# A minibinder on the strand edge of a Klebsiella glycosyltransferase

The binder covers a largely hydrophobic surface on a glycosyltransferase from Klebsiella pneumoniae: an exposed β-strand edge, with helices and loops flanking either face of the sheet. The target sequence may represent just one domain of the enzyme.

Target sequence: MDDFISVVIPTYNSSRYIVDTILIISDYYPEEKLDVILVDDCSEDIQDLKQLITQFDFVRVCEKTKKTNAADSRNIGIKEAKYNYIFLLDS

Starting minibinder, 74 residues: MIKFIRDKIKVPPSEDNKVIIFASERIAVVFDLKTGEVLQVIPLPLPPGKEPTKEEIEEELRRIEEEFEEILSQ

All structures and outcomes here are computed predictions, and none has been tested experimentally.

At the start, binder Val19, Ile21 and Ala23 pair through backbone hydrogen bonds with the target segment from Asn84 to Leu88. On one face, the binder's N-terminal loop covers target Tyr85 and Phe87. On the other, binder Ile20 and Phe22 meet target Leu88, while the binder's C-terminal helix lies against target Ala71, Asn75 and Ile78. Each design is compared with the parent sequence, meaning the best one so far.

## The N-terminal loop and the paired strand

With R6P, predicted affinity rises sharply. Binder Arg6 forms a salt bridge with target Asp3, whereas proline rests against target Met1 and Tyr29. The pose shifts: binder Ile2 leaves target Asp3, Ile5 and Tyr85, and binder Phe4 reaches target Ile5, Val7 and Ile25. Proline restricts the backbone and may steer the loop toward this hydrophobic patch. R6P is carried forward.

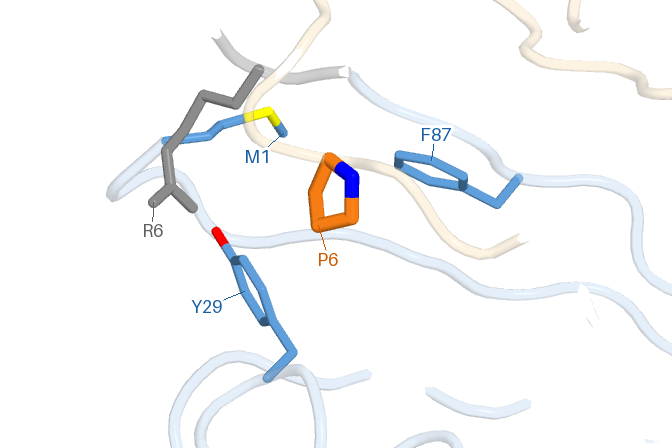
R6P near target Met1, Tyr29 and Phe87, with the old binder laid onto the new pose, the old side chain gray, the new one orange and target residues blue. Each close-up shows one of several predicted models, with close polar atoms joined by dashes; the text goes by what most predictions agree on, which may be fewer bonds.

The combination of I2L, F4Y and V19L is predicted to bind better. Binder position 2 trades target Ile24 for Ile25 and Phe87 while keeping Leu89. Binder Tyr4 gives up the phenylalanine's extensive contacts, but binder Met1 gains target Phe87 and binder Lys3 gains target Tyr28. Binder Leu19 pairs with the strand as valine does. The loop seems to find a better fit, though no single substitution can be credited. All three join the parent sequence.

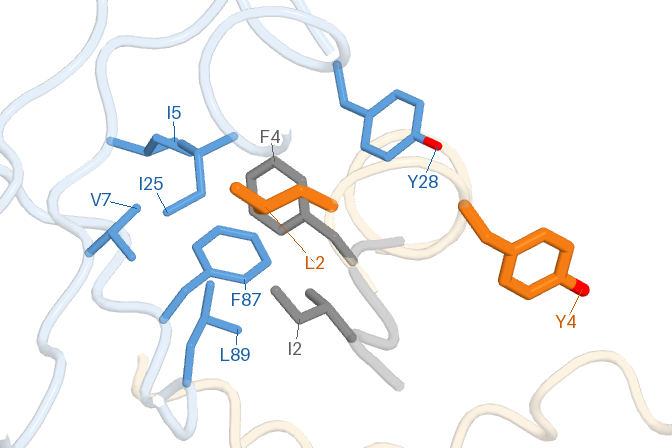
F4Y and I2L, with the old binder laid onto the new pose, among target Ile5, Val7, Ile25, Tyr28, Phe87 and Leu89.

I21Y is strongly disfavored by the calculation. Like isoleucine, the tyrosine makes backbone hydrogen bonds to target Ile86 and Leu88 and lies against Phe87, so the contacts do not explain the loss. Perhaps a β-branched side chain suits this strand position better. The parent sequence keeps Ile21.

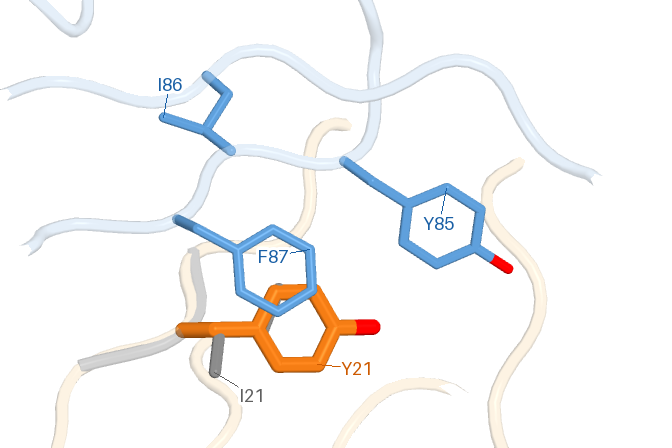
I21Y beside target Tyr85, Ile86 and Phe87.

P6Y is predicted to diminish binding greatly. Proline's contacts with target Met1, Tyr29 and Phe87 give way to tyrosine contacts with Asp3 and Tyr85. As the pose shifts, binder Met1 loses target Phe87 and Leu89, and binder Leu2 moves from target Ile25 to Met1 and Tyr29. This suggests that binder Pro6, which is retained, positions the residues preceding it.

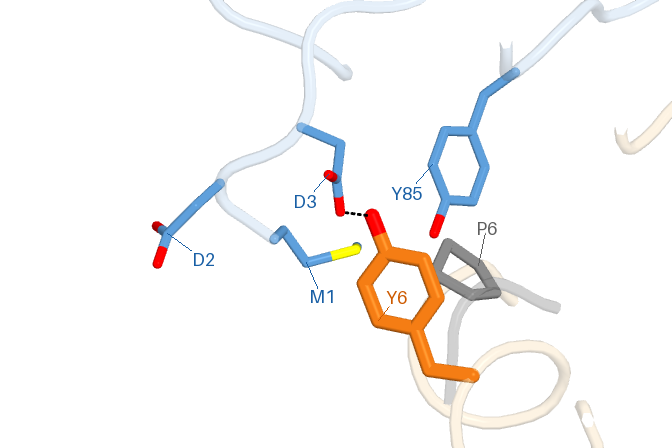
P6Y, with the old binder laid onto the new pose, near target Met1, Asp2, Asp3 and Tyr85.

With M1I, I20V and I21W, the modelled interface deteriorates badly, and the set is dropped. Binder position 1 loses its hold on target Phe87 and Leu89, and the shorter Val20 no longer reaches target Ile78. Binder Trp21 preserves the strand pairing and the contact with target Phe87. A large aromatic at 21 again accompanies a loss, but its share cannot be separated here.

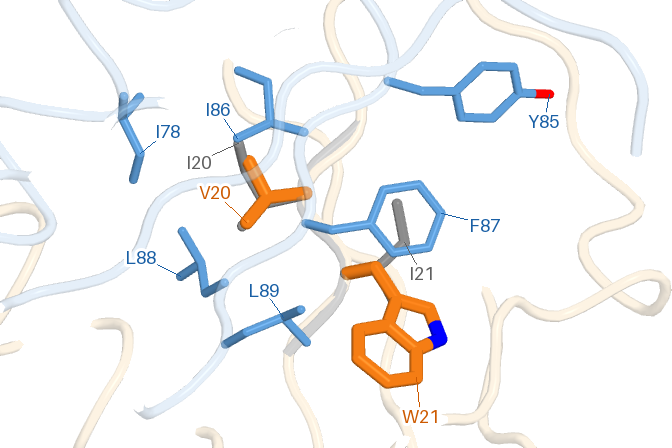
I21W and I20V with target Ile78 and the strand from Tyr85 to Leu89.

M1F alone is predicted to bind worse. The ring touches target Phe87 and Leu89 just as methionine does, leaving no obvious cause. A flexible chain may simply fit between them more easily, and binder Met1 stays.

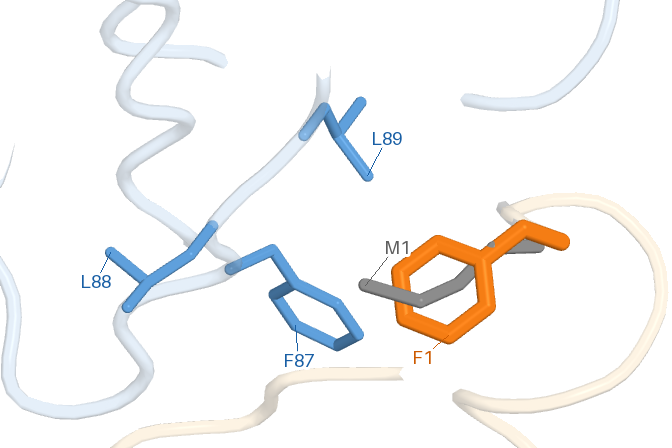
M1F next to target Phe87, Leu88 and Leu89.

## The two flanks of the sheet

Predicted affinity falls steeply with I71W. Binder Ile71 nestles against target Ala71, Arg74 and Asn75. Tryptophan hydrogen-bonds to target Asn75 and reaches Ile78, but both it and binder Phe22 lose touch with target Arg74, and binder Gln74 leaves target Ala71. The indole may be too bulky for the way these helices meet, and it is not kept.

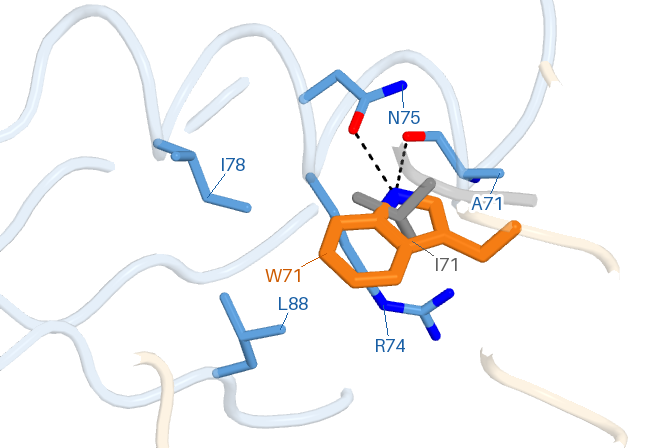
I71W among target Ala71, Arg74, Asn75, Ile78 and Leu88.

Together, M1L, L2Y and K3Q are disfavored by the calculation. Binder position 1 moves from target Phe87 and Leu89 to Ile24 and Tyr28, while binder Tyr2 makes none of leucine's contacts with target Ile25, Phe87 and Leu89. Binder Gln3 still meets target Tyr28. Withdrawing the first two side chains from the sheet is a plausible cost, and the parent sequence stands.

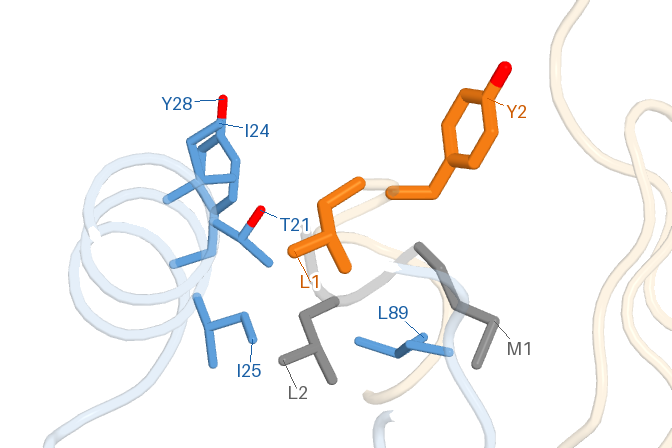
L2Y and M1L, with the old binder laid onto the new pose, near target Thr21, Ile24, Ile25, Tyr28 and Leu89.

The design carrying K3Y, I21A and I71M is predicted to bind much worse and is set aside. Binder Tyr3 only grazes target Tyr28, the lysine's partner. Binder Ala21 keeps its backbone bonds but offers target Phe87 less surface, and binder Met71 exchanges packing against target Asn75 for Leu88. Binder Met1 also leaves the sheet. Any of these changes could contribute.

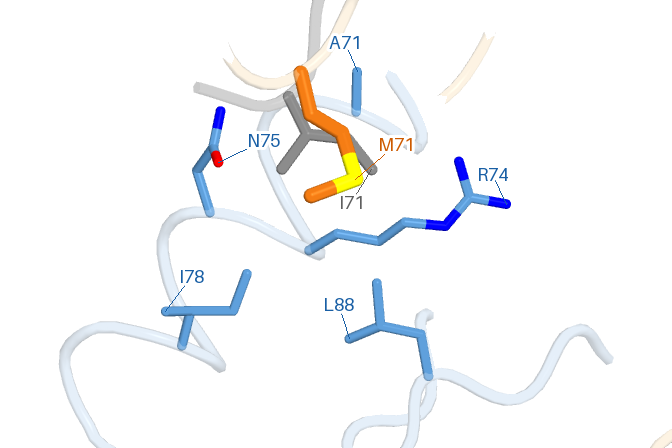
I71M with target Ala71, Arg74, Asn75, Ile78 and Leu88.

K3L, I20R and L72Q are heavily disfavored by the calculation and are not adopted. The binder cannot be placed reliably, so there are no new contacts to read. In the parent sequence, Lys3 meets target Tyr28, Leu72 only brushes target Asn75, and Ile20 sits among target Ile78, Ile86 and Leu88. Putting a charge into that hydrophobic cluster is the likeliest problem, though it is not tested alone.

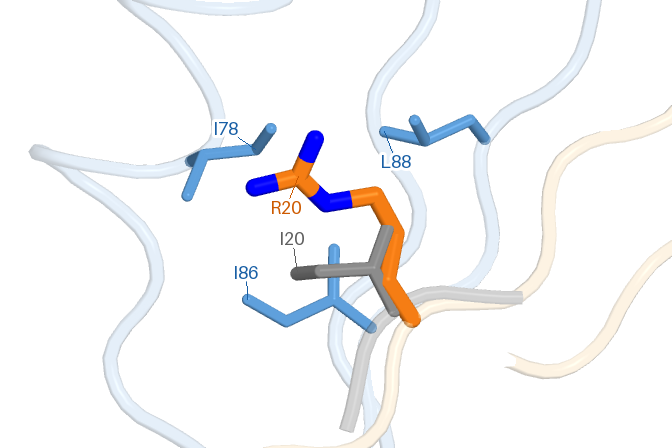
I20R with target Ile78, Ile86 and Leu88.

With P6F, F22Y and S73K, predicted affinity falls. Binder Phe6 keeps target Phe87 but exchanges target Met1 and Tyr29 for Asp3, Ile5 and Tyr85, while binder Met1 and Lys3 lose their partners. Binder Tyr22 stays on target Leu88 and now hydrogen-bonds to Arg74. Binder position 73 has no steady contact either way. The loop changes recall P6Y and hint at the missing proline. None of the three is kept.

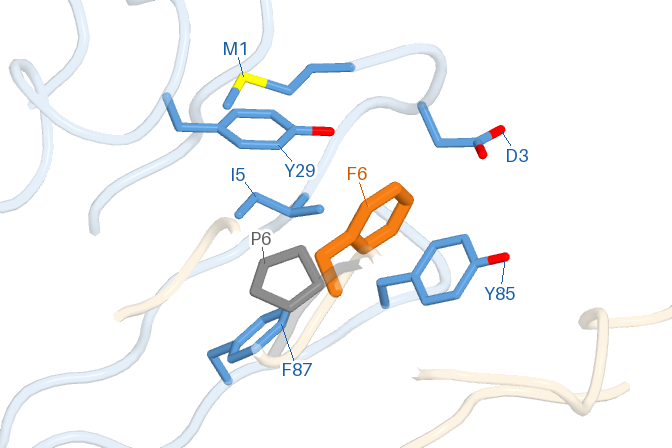
P6F among target Met1, Asp3, Ile5, Tyr29, Tyr85 and Phe87.

## Strand side chains and the loop leading to them

L19Y, I20V and F22H leave predicted affinity about unchanged. Binder Tyr19 retains the backbone pairing and the contact with target Tyr85, and here Val20 still reaches target Ile78, Ile86 and Leu88. Binder His22 keeps target Leu88 but loses Arg74. These positions seem tolerant, although new backbone hydrogen bonds from binder Val11 and Ser14 could mask a cost. The parent sequence is retained.

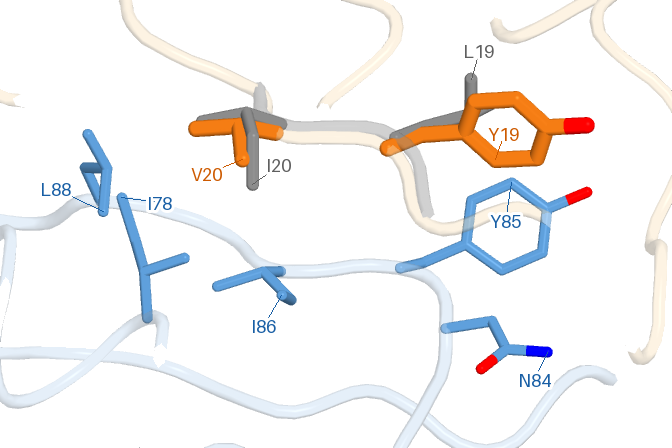
L19Y and I20V beside target Ile78, Asn84, Tyr85, Ile86 and Leu88.

The modelled interface deteriorates with D7V, F22Y and E70Q. Binder Val7 cannot make aspartate's hydrogen bond to the backbone of target Met1, and binder Gln70 has only a marginal version of glutamate's contact with target Ala71. Binder Tyr22 keeps phenylalanine's partners. Meanwhile, binder Tyr4 replaces binder Met1 on target Phe87 and Leu89, perhaps because the loop has lost a tether. The set is discarded.

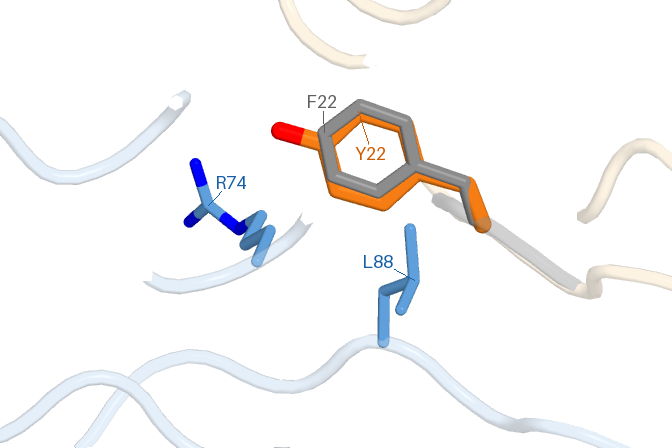
F22Y near target Arg74 and Leu88.

I9Y is predicted to diminish binding. The side chain keeps target Tyr85 but swaps Phe87 for target Met1. Binder Pro6 in turn loses target Met1 and Tyr29, and binder Met1 loses target Phe87. The larger ring appears to disturb the loop, and new contacts from binder Tyr4 and Ile5 apparently fail to compensate. Binder Ile9 remains.

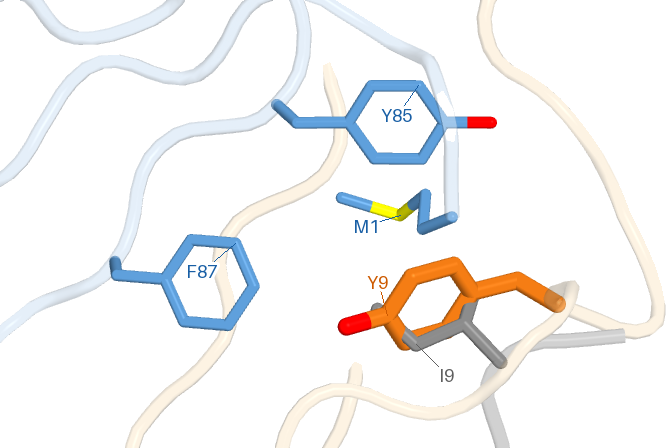
I9Y with target Met1, Tyr85 and Phe87.

F22D is predicted to bind about as well as the parent sequence. Phenylalanine lies against target Arg74 and Leu88, whereas aspartate forms a salt bridge with that arginine and still touches the leucine. The charge pair may offset the lost ring surface, but with no clear gain it is not carried forward.

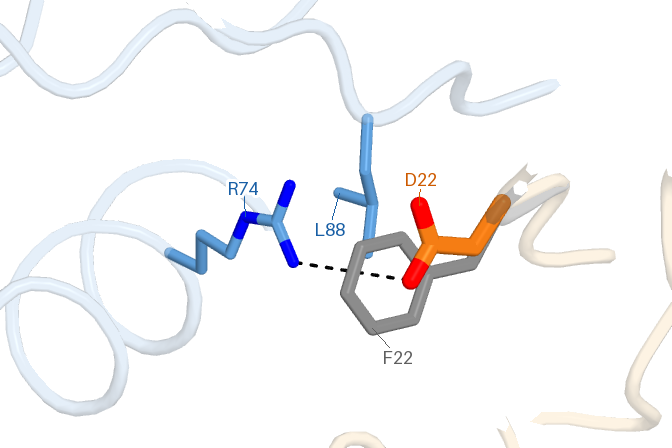
F22D beside target Arg74 and Leu88.

F22L is neither favored nor disfavored by the calculation. Leucine keeps target Leu88 and releases Arg74, which forms a salt bridge with binder Glu67. An aromatic ring seems dispensable here, though the parent sequence keeps Phe22.

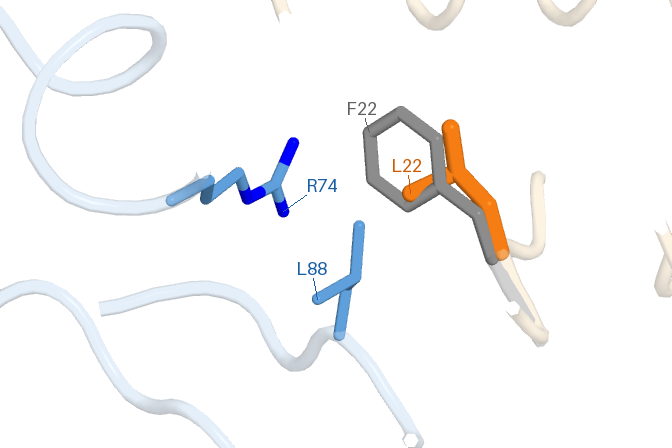
F22L beside target Arg74 and Leu88.

## Loop and helix contacts around the strand

With P6E, the modelled interface deteriorates severely. Glutamate leaves proline's site at target Met1, Tyr29 and Phe87, touches Tyr85, and brings its negative charge close to target Asp3. The pose shifts, taking binder Met1 off the sheet and binder Leu2 off target Ile25. Repulsion probably adds to the cost of losing proline, since uncharged tyrosine also fares badly. Binder Pro6 stays.

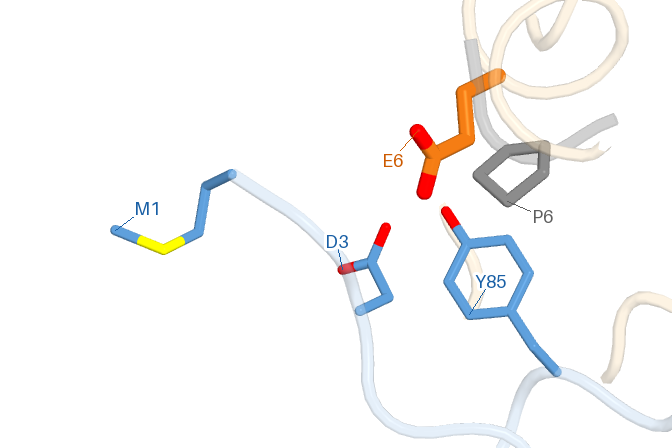
P6E, with the old binder laid onto the new pose, near target Met1, Asp3 and Tyr85.

I71N is predicted to bind far worse and is not retained. Asparagine keeps isoleucine's neighbors and adds hydrogen bonds to target Arg74, Asn75 and the backbone of Ala71. However, binder Glu67 approaches the like charge of target Asp90, and binder Met1 loses target Phe87 and Leu89. The added bonds may not repay the cost of stripping water from an amide.

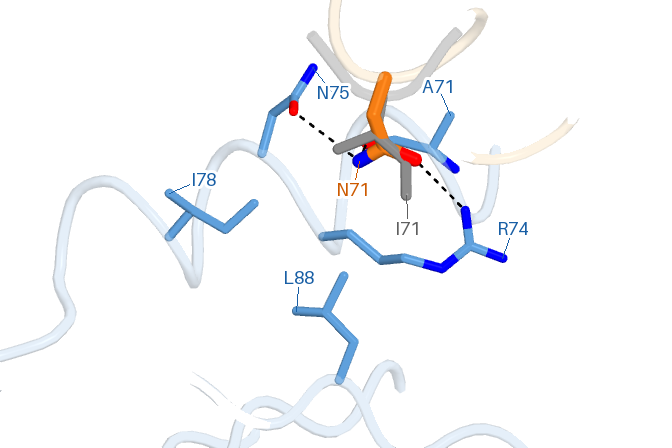
I71N among target Ala71, Arg74, Asn75, Ile78 and Leu88.

With P13I, F22S and E51K, predicted affinity falls sharply, so the parent sequence stands. Binder Ile13 touches target Asn84 and Tyr85 as proline does, while binder Ser22 loses target Arg74 and scarcely reaches Leu88. Binder position 51 has no steady contact before or after. Elsewhere, binder Met1 and Ile9 lose target Phe87, and binder Ile71 loses target Ala71. Both flanks seem to loosen, but the cause cannot be assigned to one substitution.

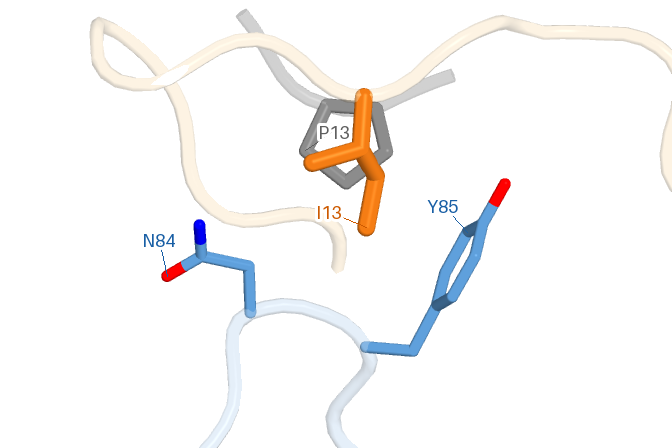
P13I next to target Asn84 and Tyr85.

## The whole interface

The best design overall carries I2L, F4Y, R6P and V19L. It is predicted to bind far better than the starting design, and its interface is modelled with confidence.

Final sequence: MLKYIPDKIKVPPSEDNKLIIFASERIAVVFDLKTGEVLQVIPLPLPPGKEPTKEEIEEELRRIEEEFEEILSQ

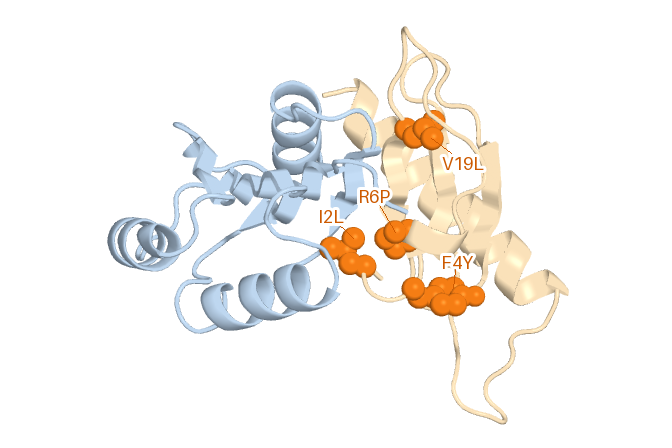
The final complex, with the target pale blue, the binder pale orange and the side chains changed by I2L, F4Y, R6P and V19L as orange spheres.

The predictions favor a binder strand paired with target Asn84, Ile86 and Leu88, with hydrophobic cover on both faces. Isoleucine is preferred at binder position 21, where designs with an aromatic residue or alanine fare much worse. Binder position 20 appears to suit an aliphatic side chain against target Ile78, Ile86 and Leu88, and a charge there is probably best avoided. Binder position 22 accepts phenylalanine, leucine or aspartate, and position 19 also looks permissive.

In the binder's N-terminal loop, the clearest preference is for Pro6 against target Met1, Tyr29 and Phe87. The favored arrangement also puts binder Met1 and Leu2 over target Phe87 and Leu89, and binder Ile9 against target Tyr85 and Phe87. Aromatic replacements at binder positions 1, 6 and 9 are disfavored, as is glutamate at 6, close to target Asp3.

On the opposite flank, the predictions favor a medium-sized hydrophobic residue, binder Ile71, against target Ala71, Arg74 and Asn75. They argue against both bulky tryptophan and polar asparagine there, even though each offers side-chain hydrogen bonding.